# Side chains at the interface of a minibinder and a PbsX family regulator

The surface covered by this binder was largely helical and hydrophobic, bordered by loops, exposed backbone and a few charged side chains. It belonged to a PbsX family transcriptional regulator from Bifidobacterium, and the sequence used may be one domain of that protein.

Target sequence: MSIKSERVRKGLTQQQLADKVPSMTRGRIAAYETGAIDVGNMTLDMALRFLEAFGRKALARQVRAVLIESPEGSKENDAK

Starting minibinder, 76 residues: PSRAKLRRFVEILMENAQDPGFAAALPVIVKRVGEASALVEREVTKAVKEHPKVFGPIYDELLRILDEIRRKREAQ

Predicted starting complex, target first:
């Protein structure tokens, strides 16, 4: 478990990690790491943003592609 | 997700479960998707139980998350 261990492994401060994740603050990362905020309450998008911040942008795209099921059945993407 | 997309999701999990960056985010990803779809919860649970070595570092955490989702769904 895992945000702290991977952050530390990558040599990032909490502020440096916060800078890589949209709308994230150092204080919120600290709260996730101590358990003051439940990591399980993080949105899917936010979890994927952490995956990107840890250097796995291509993997995050693959996950988004299979999970965020195309609303191509909703058609406007087809026209663009 | 479609059955084909679900199968691919499980393949992505198994191929990358040992990657430290993925392992850091995966419990939350699994929680959110499993909460959204009982089919995803069941198929991911099956894959984790059938492949403990593949999921090794996060095996127990994933099963706890998936079991909690199932229990909450049954209570509703």
């Amino acid at each position: 478990m895992s945000i702290k261990s991977e952050r530390v492994r990558k040599g990032l401060t909490q502020q440096q990690l916060a800078d890589k994740v949209p709308s994230m603050t150092r204080g919120r990362i600290a709260a996730y790491e101590t358990g003051a905020i439940d990591v399980g309450n993080m949105t899917l998008d936010m979890a994927l943003r952490f995956l990107e911040a840890f250097g796995r942008k291509a993997l995050a795209r693959q996950v988004r592609a299979v999970l965020i099921e195309s609303p191509e059945g909703s058609k406007e993407n087809d026209a663009k | 997700p479609s059955r084909a997309k679900l199968r691919r999701f499980v393949e992505i999990l198994m191929e990358n479960a040992q990657d430290p960056g993925f392992a850091a985010a995966l419990p939350v990803i699994v929680k959110r998707v499993g909460e959204a779809s009982a089919l995803v919860e069941r198929e991911v649970t099956k894959a984790v139980k059938e492949h403990p070595k593949v999921f090794g570092p996060i095996y127990d955490e994933l099963l706890r998350i998936l079991d909690e989702i199932r229990r909450k769904r049954e209570a509703q």

All structures and binding changes described here were computed predictions, with nothing measured.

In the starting model, the binder's first helix lay along target L59, Q62, V66 and L67. Its second helix reached from the target's N-terminus to the region around target G40 and L44. Between these helices, binder D19 formed a salt bridge with target R56. Substitutions always refer to the binder, and each round modified the current lead, the best design up to that point.

## Round 1: V33A

Binder V33, in helix 2, rested against target L44 and L67. Owing to V33A, the complex was predicted to strengthen, and this variant became the current lead. Alanine kept only the L67 contact, so a smaller side chain may have let the helix settle more comfortably.

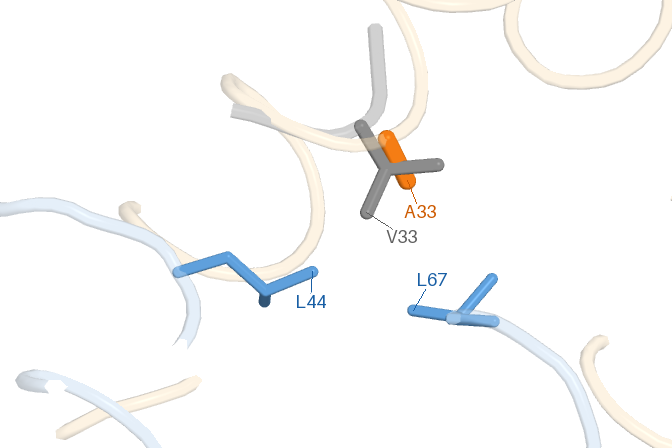
V33A beside target L44 and L67, with the old side chain in gray, the new one in orange and target residues in blue. In every panel, a dashed line is a polar contact in that particular model; some don't hold up in repeat predictions, and the text doesn't count them.

## Round 2: A23R/R32F

In helix 2, A23 touched target M1, while R32 lay against target L44 and hydrogen-bonded to the backbone of N41 and M42. Computed against the current lead, A23R/R32F was negative for binding. R23 found no steady partner, and F32 touched target L44 and L67 but could not supply the hydrogen bonds. Their loss may have outweighed a new bond from binder N16 to target R56.

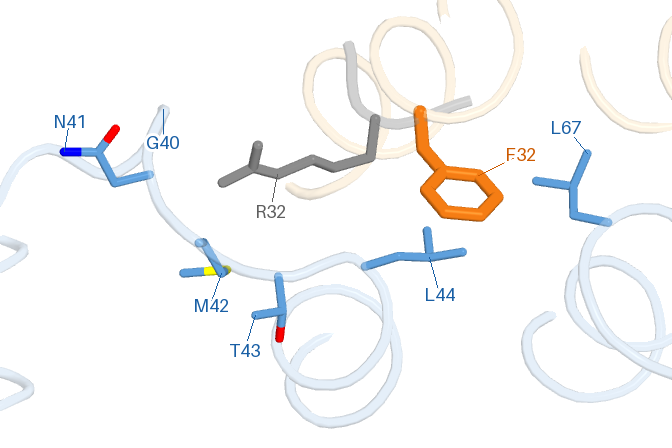
R32F with target N41, M42, L44 and L67.

## Round 3: D19P/R32N

Loop residue D19 paired with target R56, and R32 bonded to the target backbone. In the computational screen, D19P/R32N was predicted to weaken binding greatly. Proline gave up the salt bridge, and the short asparagine retained only its contact with target L44. Either polar loss could have been responsible.

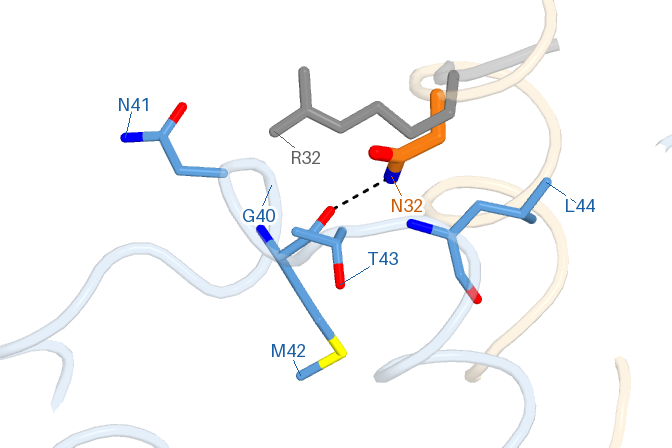
R32N beside the target stretch from G40 to L44.

## Round 4: F9M/K31W

F9, in helix 1, covered target V66 and L67, while K31, in helix 2, hydrogen-bonded to the backbone of target G40. With F9M/K31W, the modelled complex weakened sharply. Methionine kept only L67, and tryptophan merely grazed G40, so reduced packing and the missing bond were both plausible causes.

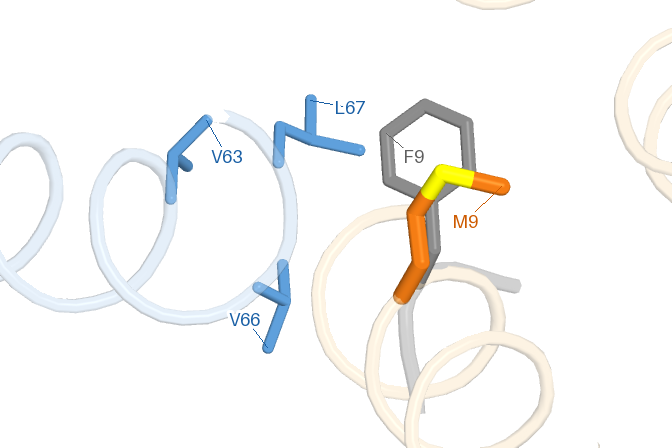
F9M with target V63, V66 and L67.

## Round 5: P1L/Q18S

Of these two binder loop residues, P1 brushed target V66 and Q18 had no stable partner. Compared with the current lead, P1L/Q18S came out about flat for predicted binding and was not kept. Neither replacement engaged the target further, as might be expected of peripheral positions.

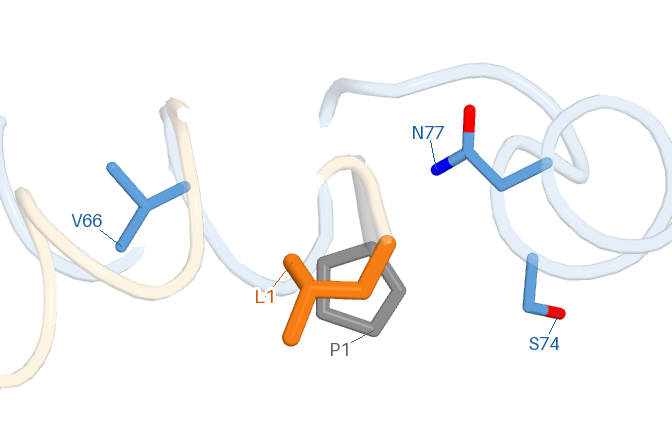
P1L with target V66, S74 and N77.

## Round 6: R8G

In the current lead, R8 of helix 1 hydrogen-bonded to target Q62 and leaned on V66. R8G was predicted to weaken binding by a large margin. Glycine held neither contact, and its flexibility may also have destabilized the helix.

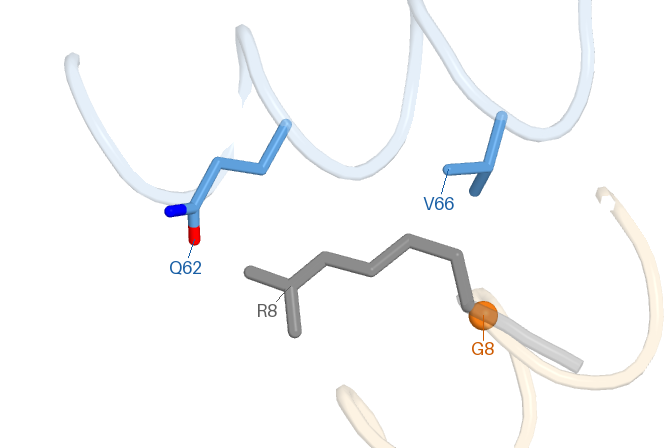
R8G beside target Q62 and V66.

## Round 7: V28N/K31N

V28, in helix 2, nestled among target V39, M42 and A47, while K31 bonded to target G40. Owing to V28N/K31N, the complex was expected to weaken. Both asparagines hydrogen-bonded to the G40 backbone, but N28 lost target A47. Placing a polar amide in a hydrophobic patch probably cost more than the added bond returned.

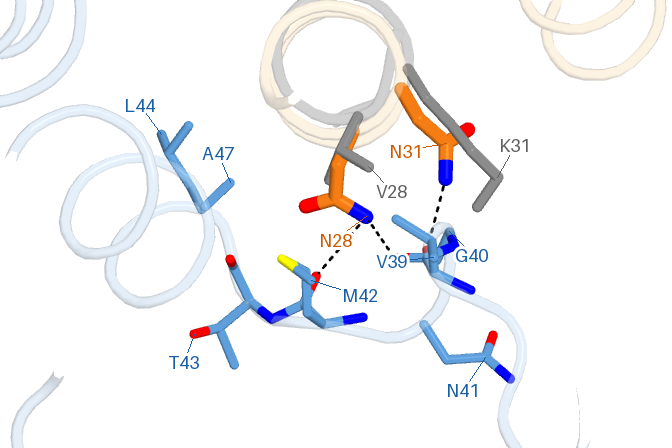
V28N/K31N with target V39, G40, M42 and A47.

## Round 8: I12N/A23D

I12, in helix 1, sat against target Q62 and V66, and A23 met target M1. The computed outcome of I12N/A23D was strongly negative for binding. The binder could not be placed reliably, leaving its new contacts unknown. Loss of hydrophobic packing at position 12 was one possible cause.

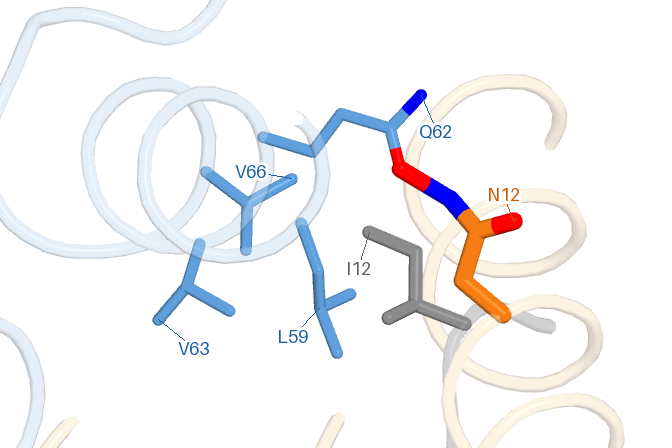
I12N with target L59, Q62, V63 and V66.

## Round 9: I12F/R32N

This pair enlarged I12, next to target Q62 and V66, and shortened R32, which bonded to target N41 and M42. In the screen, I12F/R32N was predicted to weaken binding severely. No trustworthy pose emerged to explain why. Because R32N had also appeared in round 3, the phenylalanine could not be singled out.

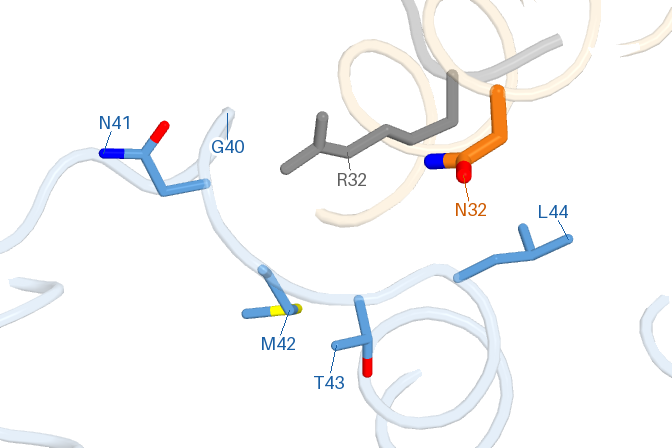
R32N with target N41, M42 and L44.

## Round 10: A23G/R70K

A23 contacted target M1, whereas R70, in helix 5, had no lasting target contact. With A23G/R70K, the predicted complex weakened. G23 scarcely reached M1, and K70 remained unengaged. Losing alanine's methyl group and helix preference seemed the likelier cause, though it was not tested alone.

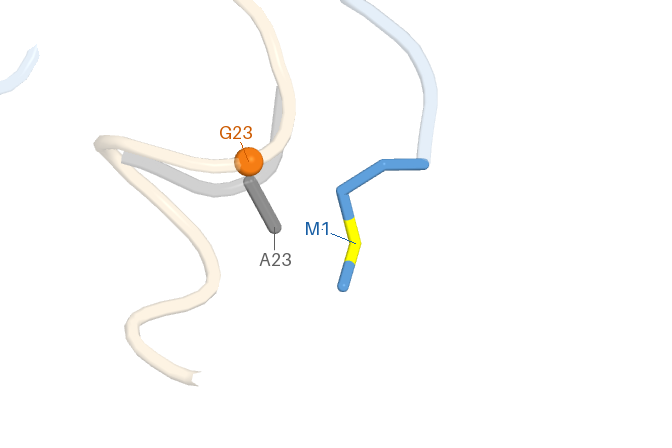
A23G beside target M1.

## Round 11: F22L/A24P

Early in helix 2, F22 lay against target L51, L59 and V63, and A24 touched target S2. Computed against the current lead, F22L/A24P was unfavorable for binding. Leucine exchanged target V63 for R56, while proline added target M1 and I3. Altered packing or proline's backbone constraints may have offset those additions.

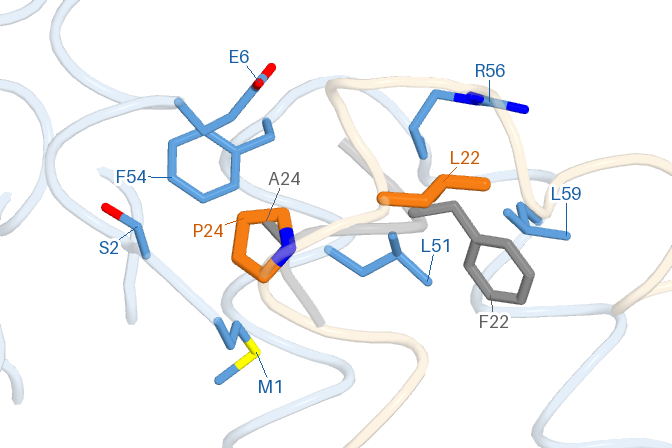
F22L/A24P with target M1, S2, L51, R56 and L59.

## Round 12: F9T

Binder F9, whose ring spanned target V66 and L67, was changed alone. F9T was predicted to weaken binding greatly. Threonine only skimmed V66 and lost L67, suggesting that this patch needed a large hydrophobic partner.

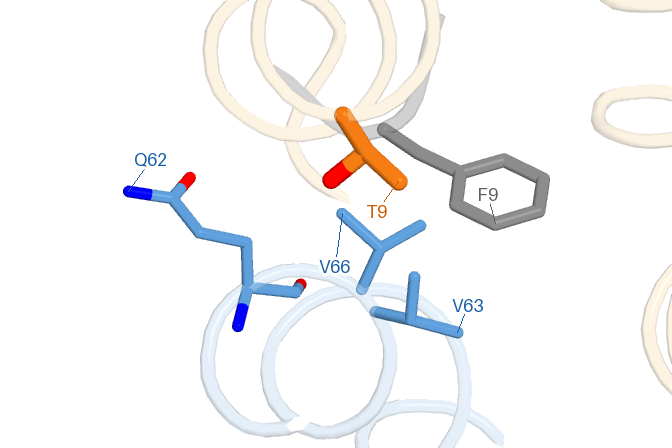
F9T with target Q62, V63 and V66, the old binder overlaid on the new pose.

## Round 13: F22L/D67E

F22 touched target L51, L59 and V63, while binder D67, in helix 5, made no consistent contact. Owing to F22L/D67E, the modelled complex weakened. E67 found no partner, and leucine again traded target V63 for R56. The repeat suggested that leucine fitted less well than phenylalanine in this setting.

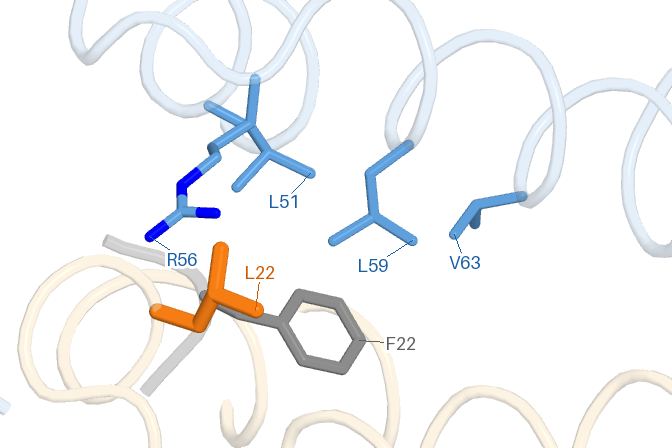
F22L among target L51, R56, L59 and V63.

## Round 14: K31D

K31 rested on target G40 and hydrogen-bonded to its backbone. Relative to the current lead, K31D was computed to be negative for binding. Aspartate hardly reached G40, and its short, negative side chain was probably a poor match for backbone carbonyls.

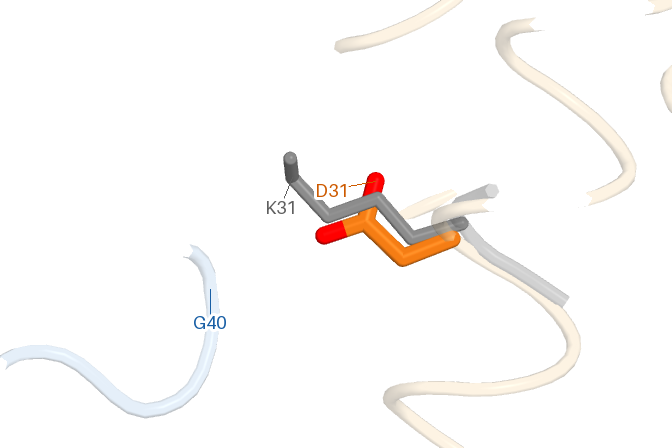
K31D beside target G40.

## Round 15: A24V/K31Y

A24 met target S2, and K31 held target G40. In the screen, A24V/K31Y was predicted to leave binding about unchanged, so the current lead stayed. Valine added target I3, E6 and F54, while tyrosine lost the G40 bond. A gain and a loss may have cancelled.

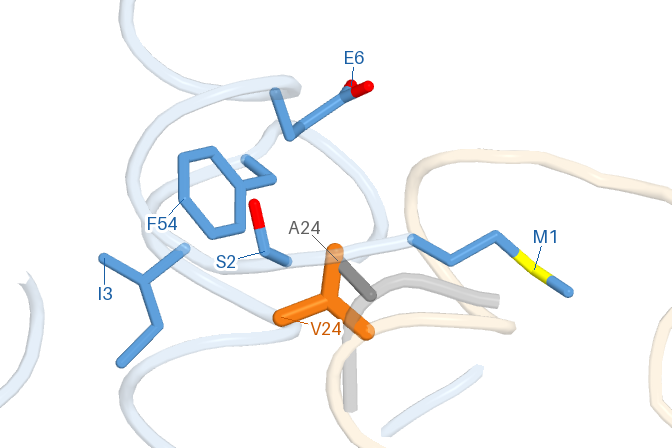
A24V with target S2, I3, E6 and F54.

## Round 16: F22A/I29F

F22 contacted target L51, L59 and V63, and I29, further along helix 2, contacted target L44 and L48. With F22A/I29F, the complex was predicted to strengthen, making this the current lead. A22 largely withdrew, but F29 added target A47, L51 and V63, apparently taking over part of the vacated surface. Binder A25 also gained target L51, and K31 bonded to target N41.

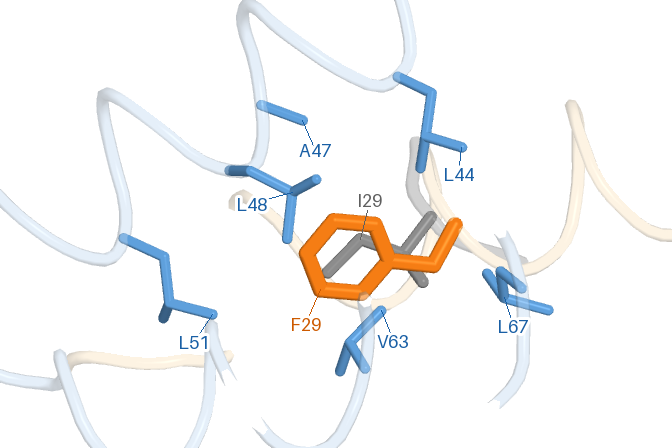
I29F among target L44, A47, L48, L51 and V63.

## Round 17: R32L/E61F

R32 still bonded to the backbone of target N41 and M42, while E61, in helix 5, grazed target M1. The computed result for R32L/E61F was strongly negative for binding. The pose was too uncertain to read, although leucine's inability to make arginine's hydrogen bonds offered a plausible reason.

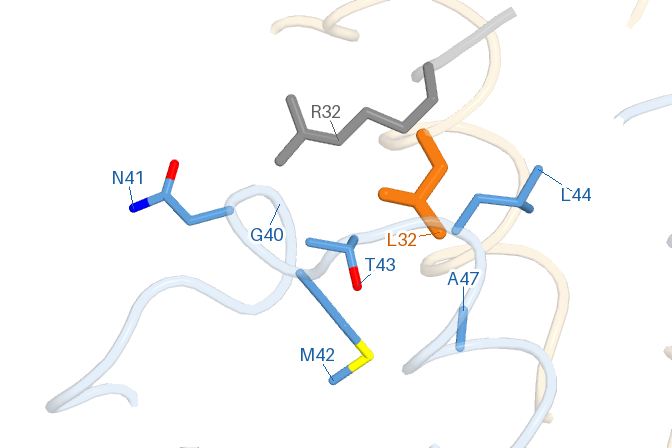
R32L with target N41, M42, L44 and A47.

## Round 18: A24M/F29I

A24 now only brushed target M1, S2 and I3, while F29 spread across target L44, A47, L48, L51 and V63. A24M/F29I was predicted to strengthen binding and became the current lead. Methionine reached target S2, I3, V39, M42 and F50, and the restored isoleucine kept target L44, L48 and V63. The long, flexible methionine may have filled space that alanine left open, but neither substitution was isolated.

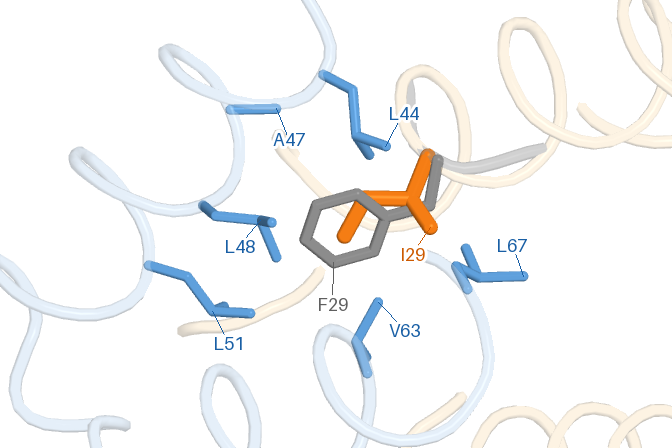
F29I among target L44, A47, L48, L51 and V63.

## Round 19: F9Y/A25V

F9 covered target V66 and L67, and A25, in helix 2, sat against target A47 and L51. Owing to F9Y/A25V, the predicted complex weakened. Both replacements kept those partners, but binder M24 lost target V39 and M42, and binder I29 lost target V63. The added bulk may have nudged helix 2 out of place.

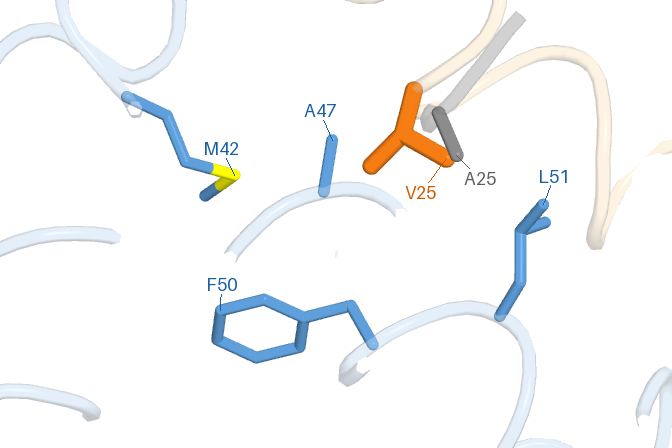
A25V with target M42, A47, F50 and L51.

## The best design

The round 18 variant was best overall, with predicted binding far better than the start and a confidently modelled interface. It carried F22A/A24M/V33A, position 29 having returned to isoleucine.

Final sequence: PSRAKLRRFVEILMENAQDPGAAMALPVIVKRAGEASALVEREVTKAVKEHPKVFGPIYDELLRILDEIRRKREAQ

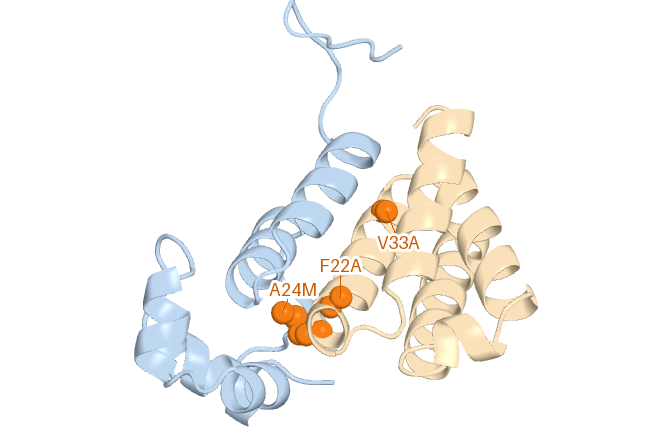
The final complex, with the target in pale blue, the binder in pale orange and the side chains of F22A/A24M/V33A as orange spheres.

## What this target wants from a binder

The predictions favored a hydrophobic center with polar anchors at its edges. On binder helix 1, single substitutions supported a large hydrophobic F9 over target V66 and L67, and a long R8 near target Q62 and V66. Aliphatic I12 and the salt bridge from D19 to target R56 also looked worth keeping, though both were changed only in pairs.

On helix 2, the models favored a long hydrophobic side chain at 24, aliphatic residues at 28 and 29, and small alanines at 23, 25 and 33. Position 22 could be alanine when accompanied by F29 or M24, suggesting that bulk should be distributed across the helix as a whole. Long hydrogen-bond donors, K31 and R32, suited the target backbone from G40 to M42.

The predictions argued against glycine at 8, threonine at 9 and aspartate at 31. With less certainty, they also disfavored polar residues at 12 or 28, leucine at 22, and every replacement tried for R32.